# A nanobody against a DUF2116 family zinc-ribbon protein

An asparagine on a loop of the target, ringed by polar nanobody side chains, marks this binding site. The target is a DUF2116 family Zn-ribbon domain-containing protein from unclassified Bacteroidota, possibly just one domain of it. All structures here are modelled, and all binding effects are predicted by scoring those models, not measured.

Target: MKERKCLECSEVIYGRSDKKFCSDQCRNTFNNRTNSISNTYIRKVNYIIRKNRKILEESLENSEKDAIRINRKKLIDKGFNFDYYTNIYKTQNNKYYYFSYEYGFTKIDDEYYTVVLRREYLNE

Starting nanobody: QVQLVESGGGLVQAGASLRLSCAASGSSLSSFPLSMGWYRQAPGKQRELVAAIDSLSDSTNYADSVKGRFTISRDRAKNMVYLQMNSLKPEDTAVYYCNFEYLDGGYFRDSWGQGTQVTVSS

Structure prediction before any mutation:
């Protein structure tokens, strides 16, 4: 008869054939570790996007028009991550704005970006 | 409120040139300019982008069907945008519309002109 082993500690399991853990402690440890790995990744991505949002927000602090031209190097020096955003808005003139929540950016040329606040996302 | 008025359309022979002009006017103290463009709509077809120019950098993009023949440009002092159309073909026949894209109080807005007819006969 083939021995059944606990999914967490690998010790032999006794009892019902559908039992996957040798104890409640092992079941809880296994489930907590699995959830923690997924939650860690989610928090990592959220941190990147939130940092991006903060950088864009700060870029607009002195703008009265909810938009500003900013140098690419300034974004890079602050640690801006161009690969992460929540969504894309395509304008009528085929310009793509990449949003970290309500703050977005678009490339103008090799040196400059436009940063915008889209209040429409906040005013349902 | 930004208002746009196109001019320069007309009837021409294939191979000819035309220059379209678009004058922008109105209150824009609360707005941030993003882009200007030319669209066209032929009978029974959807409106399509022809050319666009970024208001801040003057970077341009063109529909493939007009590359090398059409040139978009602007005069910032006069609030004008132009479309120089060379080597016109019957397929270029359409109503041409000027578009101005801007951010107003955190809202993306578009203004459209009334259109100007361009007809290219063979």
């Amino acid at each position: 008869m083939k021995e059944r082993k606990c999914l967490e500690c690998s010790e032999v399991i006794y009892g019902r054939s559908d039992k996957k853990f040798c104890s409640d402690q092992c079941r809880n440890t296994f489930n907590n570790r699995t959830n923690s790995i997924s939650n860690t990744y989610i928090r990592k991505v959220n941190y990147i996007i939130r940092k991006n949002r903060k950088i864009l927000e700060e870029s607009l602090e002195n703008s009265e028009k909810d938009a500003i031209r900013i140098n690419r190097k300034k974004l890079i020096d602050k640690g801006f991550n161009f690969d992460y955003y929540t969504n894309i808005y395509k304008t009528q003139n085929n310009k793509y704005y990449y949003f970290s929540y309500e703050y977005g950016f678009t490339k103008i040329d090799d040196e400059y970006y436009t940063v915008v606040l889209r209040r429409e996302y906040l005013n349902e | 409120q930004v208002q746009l008025v196109e001019s320069g359309g007309g009837l021409v022979q294939a191979g000819a040139s035309l220059r379209l002009s678009c004058a922008a006017s109105g209150s824009s103290l609360s707005s941030f300019p993003l882009s200007m463009g030319w669209y066209r709509q032929a009978p029974g077809k959807q409106r399509e982008l022809v050319a666009a120019i970024d208001s801040l950098s003057d970077s341009t993009n063109y529909a493939d069907s007009v590359k090398g023949r059409f040139t978009i440009s602007r005069d910032r002092a006069k609030n004008m945008v132009y479309l120089q159309m060379n080597s016109l073909k019957p397929e270029d026949t359409a109503v041409y519309y000027c578009n101005f894209e801007y951010l107003d109080g955190g809202y993306f807005r578009d203004s459209w002109g009334q259109g100007t007819q361009v007809t290219v006969s063979s």

Numbering is sequential along each chain, not by an antibody scheme. Each mutant alters the nanobody and is compared with the working design, the best so far.

## CDR1, CDR2 and CDR3 around the site

What does phenylalanine 32 to tyrosine do in CDR1? The mutant is inferior by the score. Phe32 rests against target Lys65 and Ala67, whereas tyrosine keeps only Lys65. Nanobody Leu29 and Ser31 also lose their backbone hydrogen bonds to that lysine, suggesting that the loop sits less well.

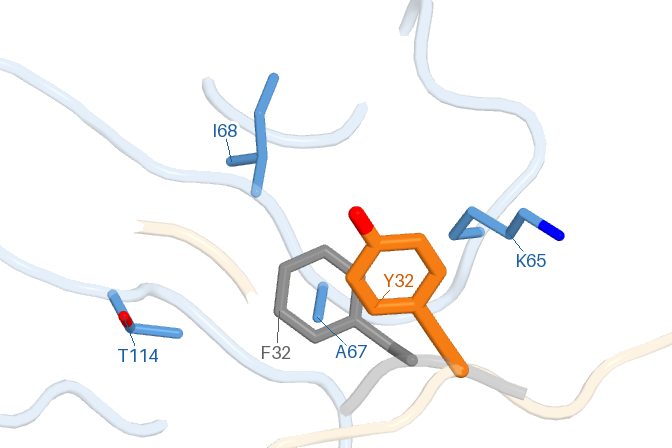
Phenylalanine 32 to tyrosine, with the old side chain gray, the new one orange and target Lys65, Ala67, Ile68 and Thr114 blue. Only one of the repeated predictions is pictured each time, with dashes for its possible hydrogen bonds; the text counts only contacts that most of the models share.

How do aspartate 58 to arginine in CDR2 and glycine 105 to arginine in CDR3 fare? The pair is superior and enters the working design. Position 58 makes no steady contact before or after, and 105 only grazes target Asp66 and Arg119. Nanobody Phe32 gains contact with target Ile68, but the arginines' own contacts do not explain the result.

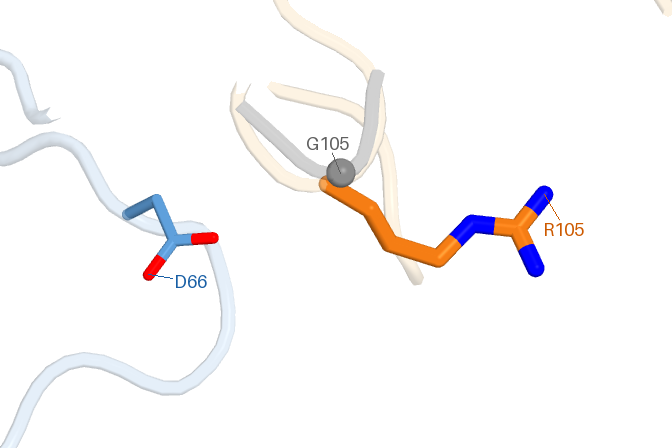
Glycine 105 to arginine near target Asp66.

What about leucine 56 to aspartate, glutamate 101 to histidine and tyrosine 107 to glutamine? The score rates this mutant inferior. Asp56 forms a salt bridge with target Arg69, but His101 loses the glutamate's hydrogen bonds to target Thr91 and the backbone of Gln92 and Asn93. Gln107 loses one to target Asn123. These losses may outweigh the bridge.

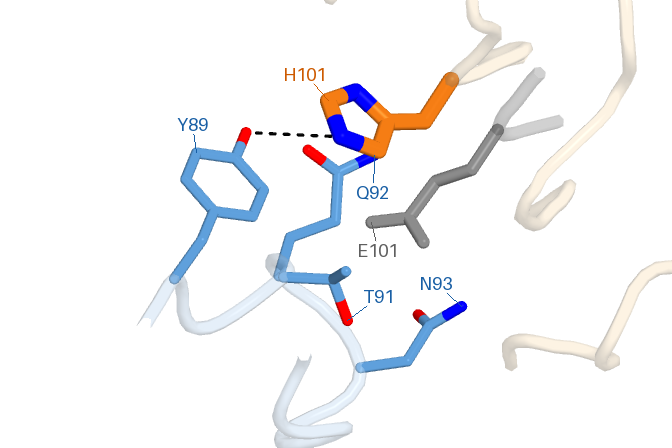
Glutamate 101 to histidine beside target Tyr89, Thr91, Gln92 and Asn93.

## CDR3 and the Glu120 helix

Does tyrosine 107 to phenylalanine matter? The score is about level, so tyrosine stays. The ring still lies against target Glu120, and the lost hydrogen bond to target Asn123 appears dispensable.

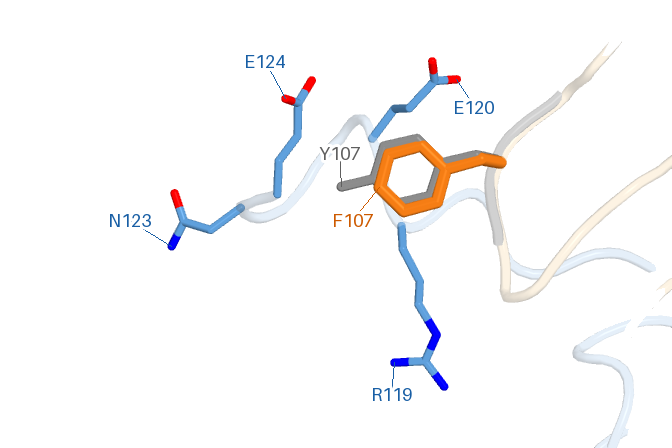
Tyrosine 107 to phenylalanine beside target Arg119, Glu120, Asn123 and Glu124.

What follows from aspartate 110 to asparagine in CDR3? This mutant is superior by the score and becomes the working design. Aspartate only brushes target Gln92, while asparagine settles against it, perhaps because a neutral amide is easier to shield from water.

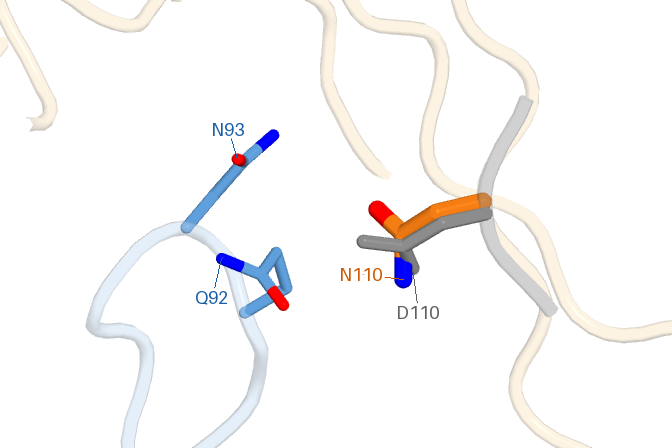
Aspartate 110 to asparagine near target Gln92 and Asn93.

How do leucine 29 to isoleucine, serine 30 to tyrosine and tyrosine 107 to aspartate perform? They are far inferior. The two CDR1 positions have little target contact before or after. Asp107 puts a negative charge beside target Glu120, making repulsion a plausible cause.

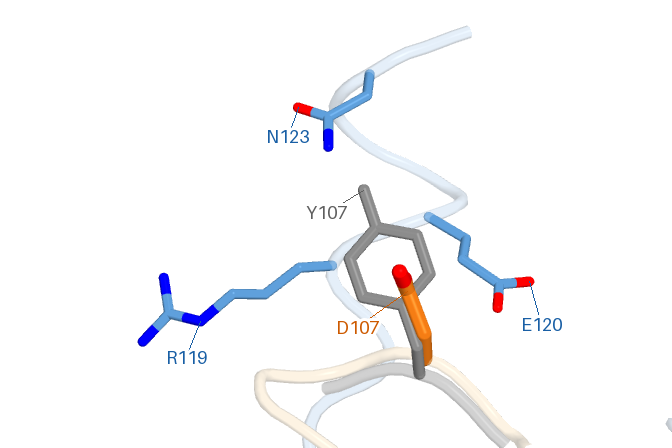
Tyrosine 107 to aspartate beside target Arg119, Glu120 and Asn123.

What happens with tyrosine 107 to arginine and phenylalanine 108 to tryptophan? The pair is far inferior by the score. Arg107 still touches target Glu120, without a salt bridge. Trp108 keeps phenylalanine's contacts with target Tyr89, Thr91, Tyr97, Val116 and Arg118 and adds Phe99. The larger ring may crowd this pocket, though the contacts show no clear cause.

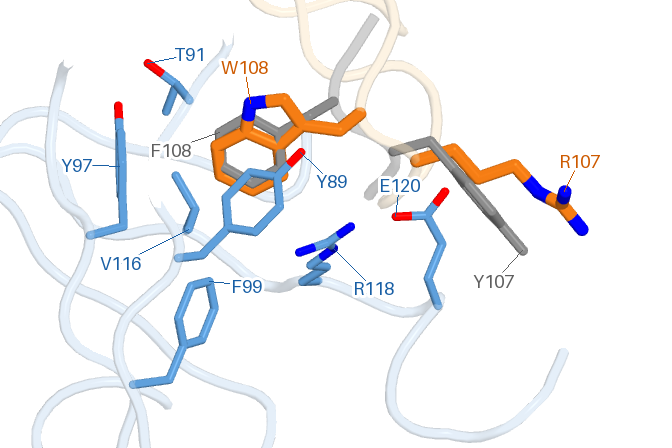
Phenylalanine 108 to tryptophan and tyrosine 107 to arginine, with target Tyr89, Tyr97, Phe99, Val116, Arg118 and Glu120.

## The Asn93 loop

What does glutamate 101 to methionine do alone? The result is far inferior. Methionine touches target Thr91 but cannot reproduce the hydrogen bonds to it or to the backbone of Gln92 and Asn93. Histidine lost them too, so this loop seems to need the carboxylate as an acceptor.

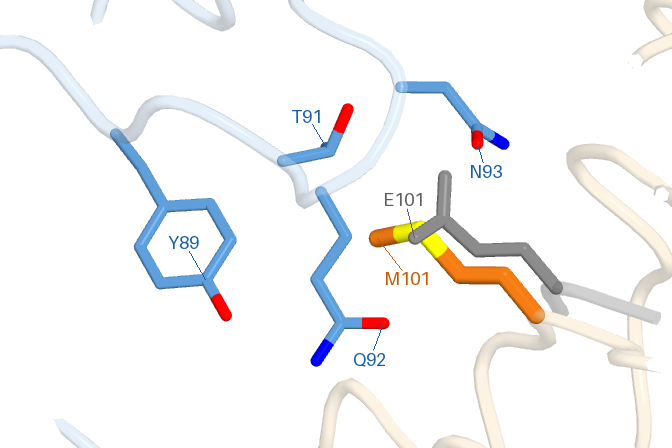
Glutamate 101 to methionine beside target Tyr89, Thr91, Gln92 and Asn93.

What of serine 35 to aspartate, aspartate 54 to arginine and asparagine 99 to glutamate? By the score, the mutant is far inferior. Positions 35 and 99 still hydrogen-bond to target Asn93, but now cluster acids near the nanobody's Glu101. Arg54 approaches the positive target Lys95, where aspartate only skimmed Ile108. Either repulsion could contribute.

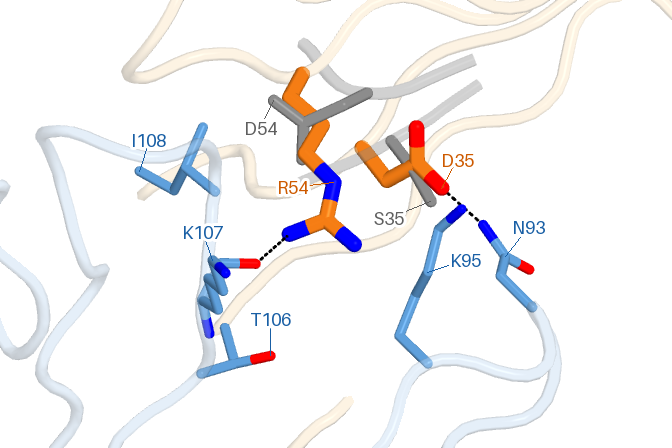
Aspartate 54 to arginine and serine 35 to aspartate, with target Asn93, Lys95 and Ile108.

## The Arg69 and Ile108 strands

How do leucine 29 to serine, phenylalanine 32 to tyrosine and leucine 56 to aspartate fare together? They are superior, and all join the working design. Position 29 remains marginal. Tyr32 keeps the ring's contacts with target Lys65, Ala67 and Ile68 and adds a hydrogen bond to the backbone of Arg69. Asp56 replaces leucine's packing against that arginine with a salt bridge, and nanobody Asp54 forms another. Tyr32 was inferior alone in the starting design, so its value seems to depend on its surroundings.

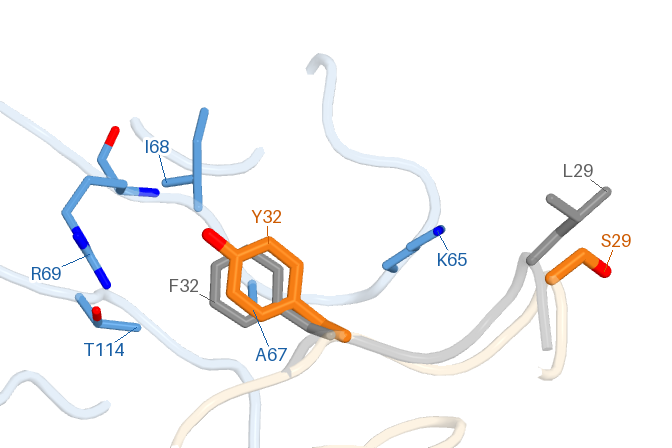
Phenylalanine 32 to tyrosine and leucine 29 to serine, with target Lys65, Ala67, Ile68 and Arg69.

What comes of leucine 34 to phenylalanine and aspartate 54 to glycine? The pair scores as inferior. Phe34 reaches target Tyr97 and Val116, improving on leucine's faint contact. Glycine, however, gives up the salt bridge to target Arg69 and contact with Ile108, which may cost more.

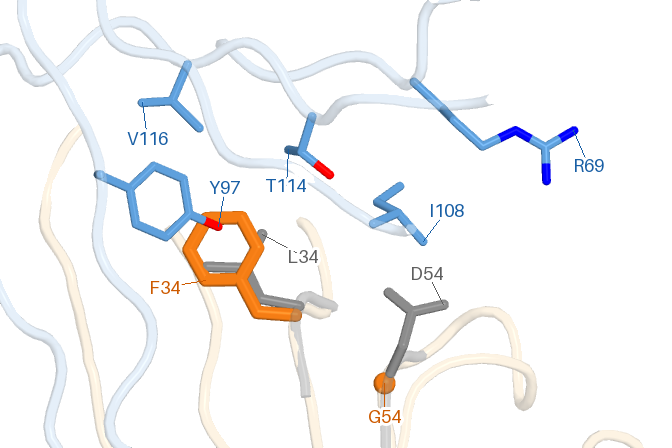
Leucine 34 to phenylalanine and aspartate 54 to glycine, with target Arg69, Tyr97, Ile108 and Val116.

What about tyrosine 32 to arginine, tyrosine 107 to arginine and asparagine 110 to glutamine? This combination is far inferior. Arg32 retains only target Ala67 and brings like charge near Arg69, which loses its bridge to nanobody Asp54. That seems the likeliest cause, since 107 and 110 still touch target Glu120 and Gln92, although 107 loses a hydrogen bond to the Glu124 backbone.

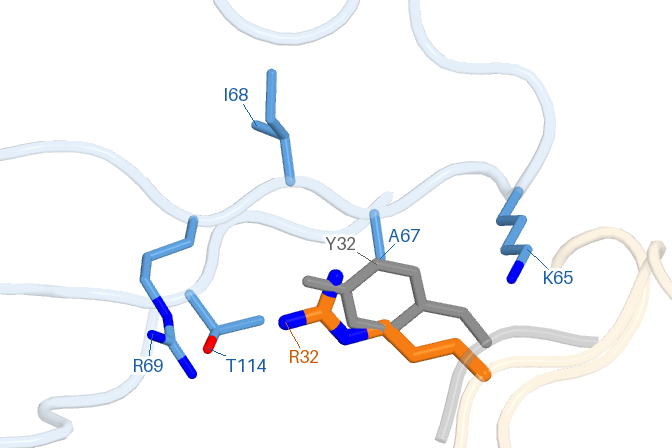
Tyrosine 32 to arginine beside target Lys65, Ala67, Ile68 and Arg69.

How do serine 35 to alanine, aspartate 54 to glutamate and glycine 106 to lysine compare? The score finds them far inferior. Ala35 loses the hydrogen bond to target Asn93, and the longer Glu54 pairs with target Lys95 instead of Arg69. Lys106 keeps its backbone bond to target Arg119 and adds contacts, but sets a positive charge beside that arginine. Any of these may be responsible.

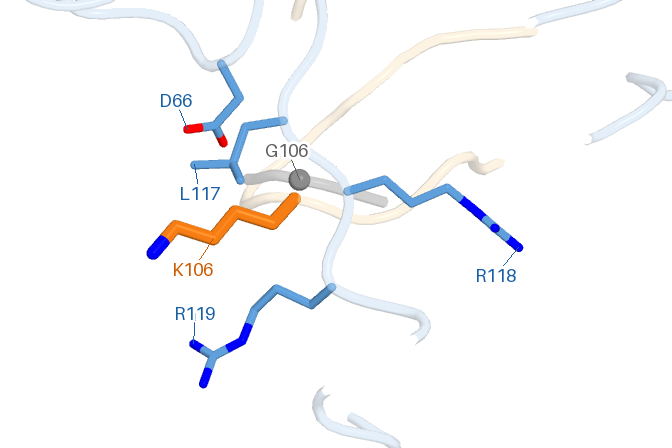
Glycine 106 to lysine among target Asp66, Leu117, Arg118 and Arg119.

What is the effect of arginine 58 to glutamate? It is inferior by the score. In the working design, Arg58 now lies against target Ile108 and Tyr112 and forms salt bridges with Asp109 and Glu111. Glutamate makes no steady contact, as expected of an acid facing an acidic patch.

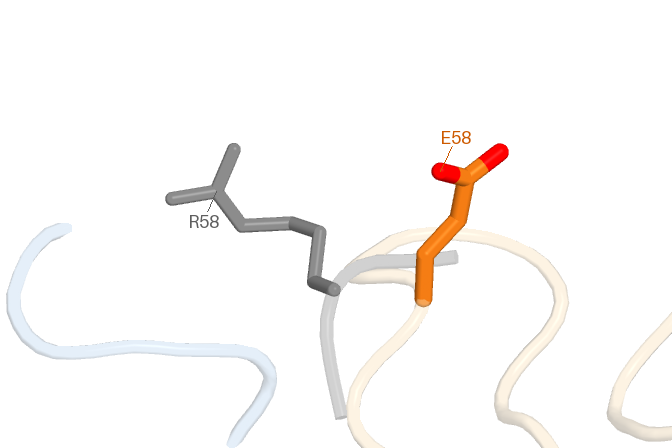
Arginine 58 to glutamate, with the old binder laid onto the new pose and no target residue close enough to draw.

And arginine 58 to aspartate, the starting residue? This too is inferior, with the same contacts lost. Both single substitutions suggest that the patch favors a positive partner.

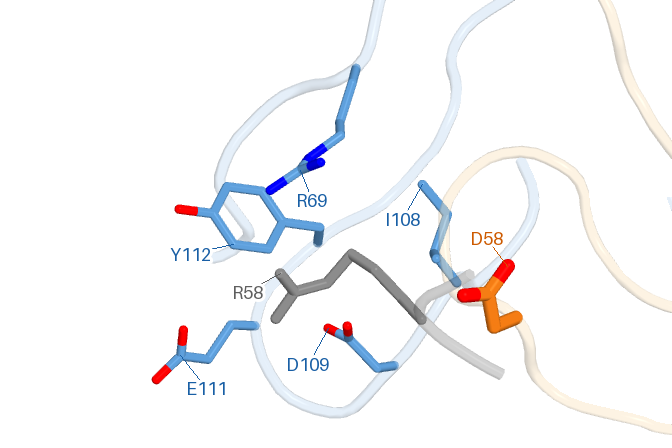
Arginine 58 to aspartate, with target Arg69, Ile108, Asp109, Glu111 and Tyr112.

## The Lys65 loop and the rim

What do serine 31 to methionine, methionine 36 to valine and tyrosine 107 to arginine bring? The score is essentially unchanged, and none is kept. Position 31 bonds to target Lys65 through its backbone, which methionine preserves, and 36 hardly reaches target Asn93. Arg107 keeps tyrosine's contacts with target Glu120 and Glu124, hinting that its companion substitutions caused the earlier large drops.

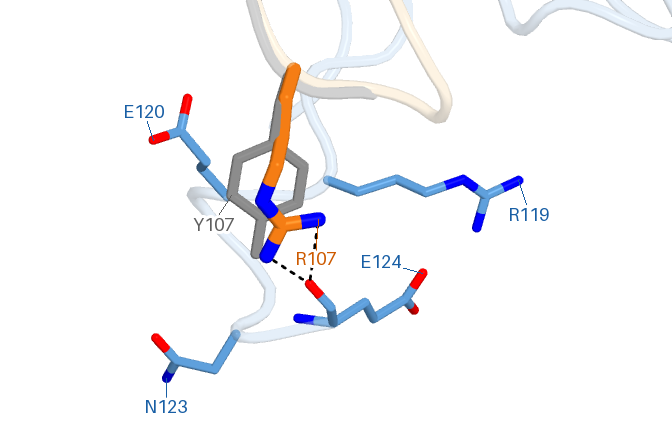
Tyrosine 107 to arginine beside target Arg119, Glu120, Asn123 and Glu124.

Does serine 30 to glutamate make a difference? The two score about equally, so serine stays. Either residue only grazes target Lys65, and no salt bridge forms.

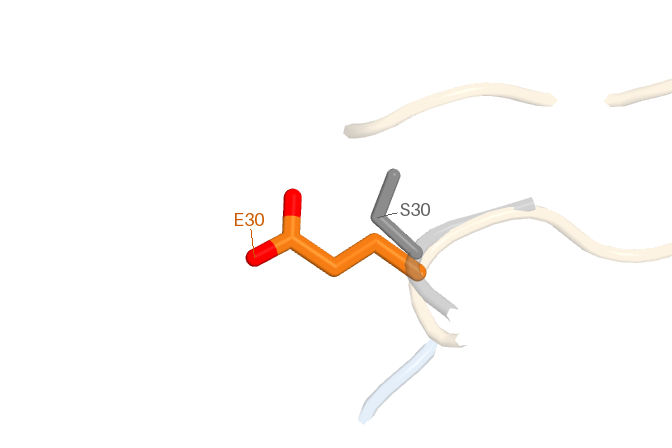
Serine 30 to glutamate, with no target residue close enough to draw.

How do tyrosine 32 to glutamine and asparagine 110 to histidine fare? The mutant is inferior by the score. His110 still touches target Gln92. Gln32 hydrogen-bonds to the backbone of target Asp66 and Ala67 but loses Ile68 and the bond to Arg69, so the ring's reach may matter.

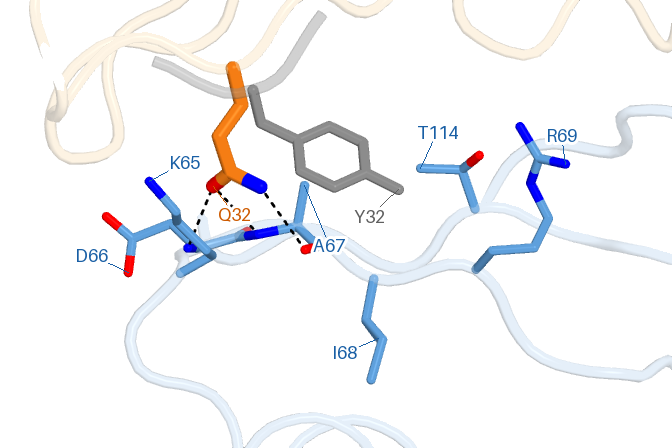
Tyrosine 32 to glutamine beside target Lys65, Asp66, Ala67, Ile68 and Arg69.

## The whole interface

The best design carries Ser29, Tyr32, Asp56, Arg58, Arg105 and Asn110. It is far superior to the start by the score, and its predicted interface is confident.

Final nanobody: QVQLVESGGGLVQAGASLRLSCAASGSSSSSYPLSMGWYRQAPGKQRELVAAIDSDSRSTNYADSVKGRFTISRDRAKNMVYLQMNSLKPEDTAVYYCNFEYLDRGYFRNSWGQGTQVTVSS

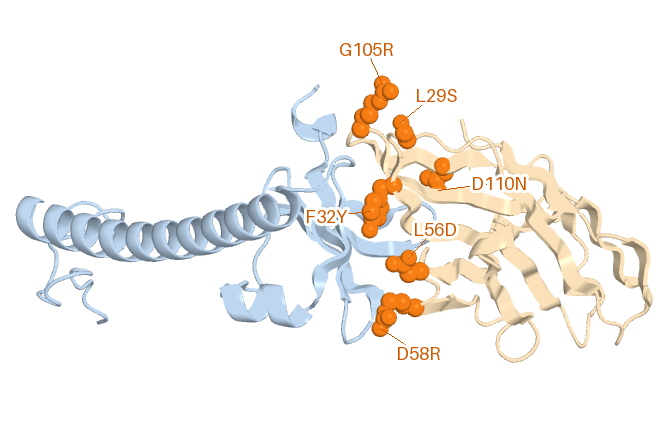
The final complex, with the target pale blue, the binder pale orange and side chains that differ from the start as orange spheres.

The predictions favor hydrogen-bonding partners for the target's Thr91 to Asn93 loop: above all nanobody Glu101, supported by Ser35, Tyr39 and Asn99, with a neutral Asn110 beside target Gln92. They favor aspartates at 54 and 56 facing target Arg69, an aromatic ring at 32 along that strand, and Arg58 against target Asp109 and Glu111. Nanobody Phe108 fills the target's aromatic pocket, while 30, 31 and 107 appear more tolerant.

The predictions disfavor losing the carboxylate at 101 or placing an acid at 58. With less certainty, because these changes came in combinations, they also disfavor a larger ring at 108, an acid at 107, extra acids around target Asn93, and positive side chains at 32, 54 or 106.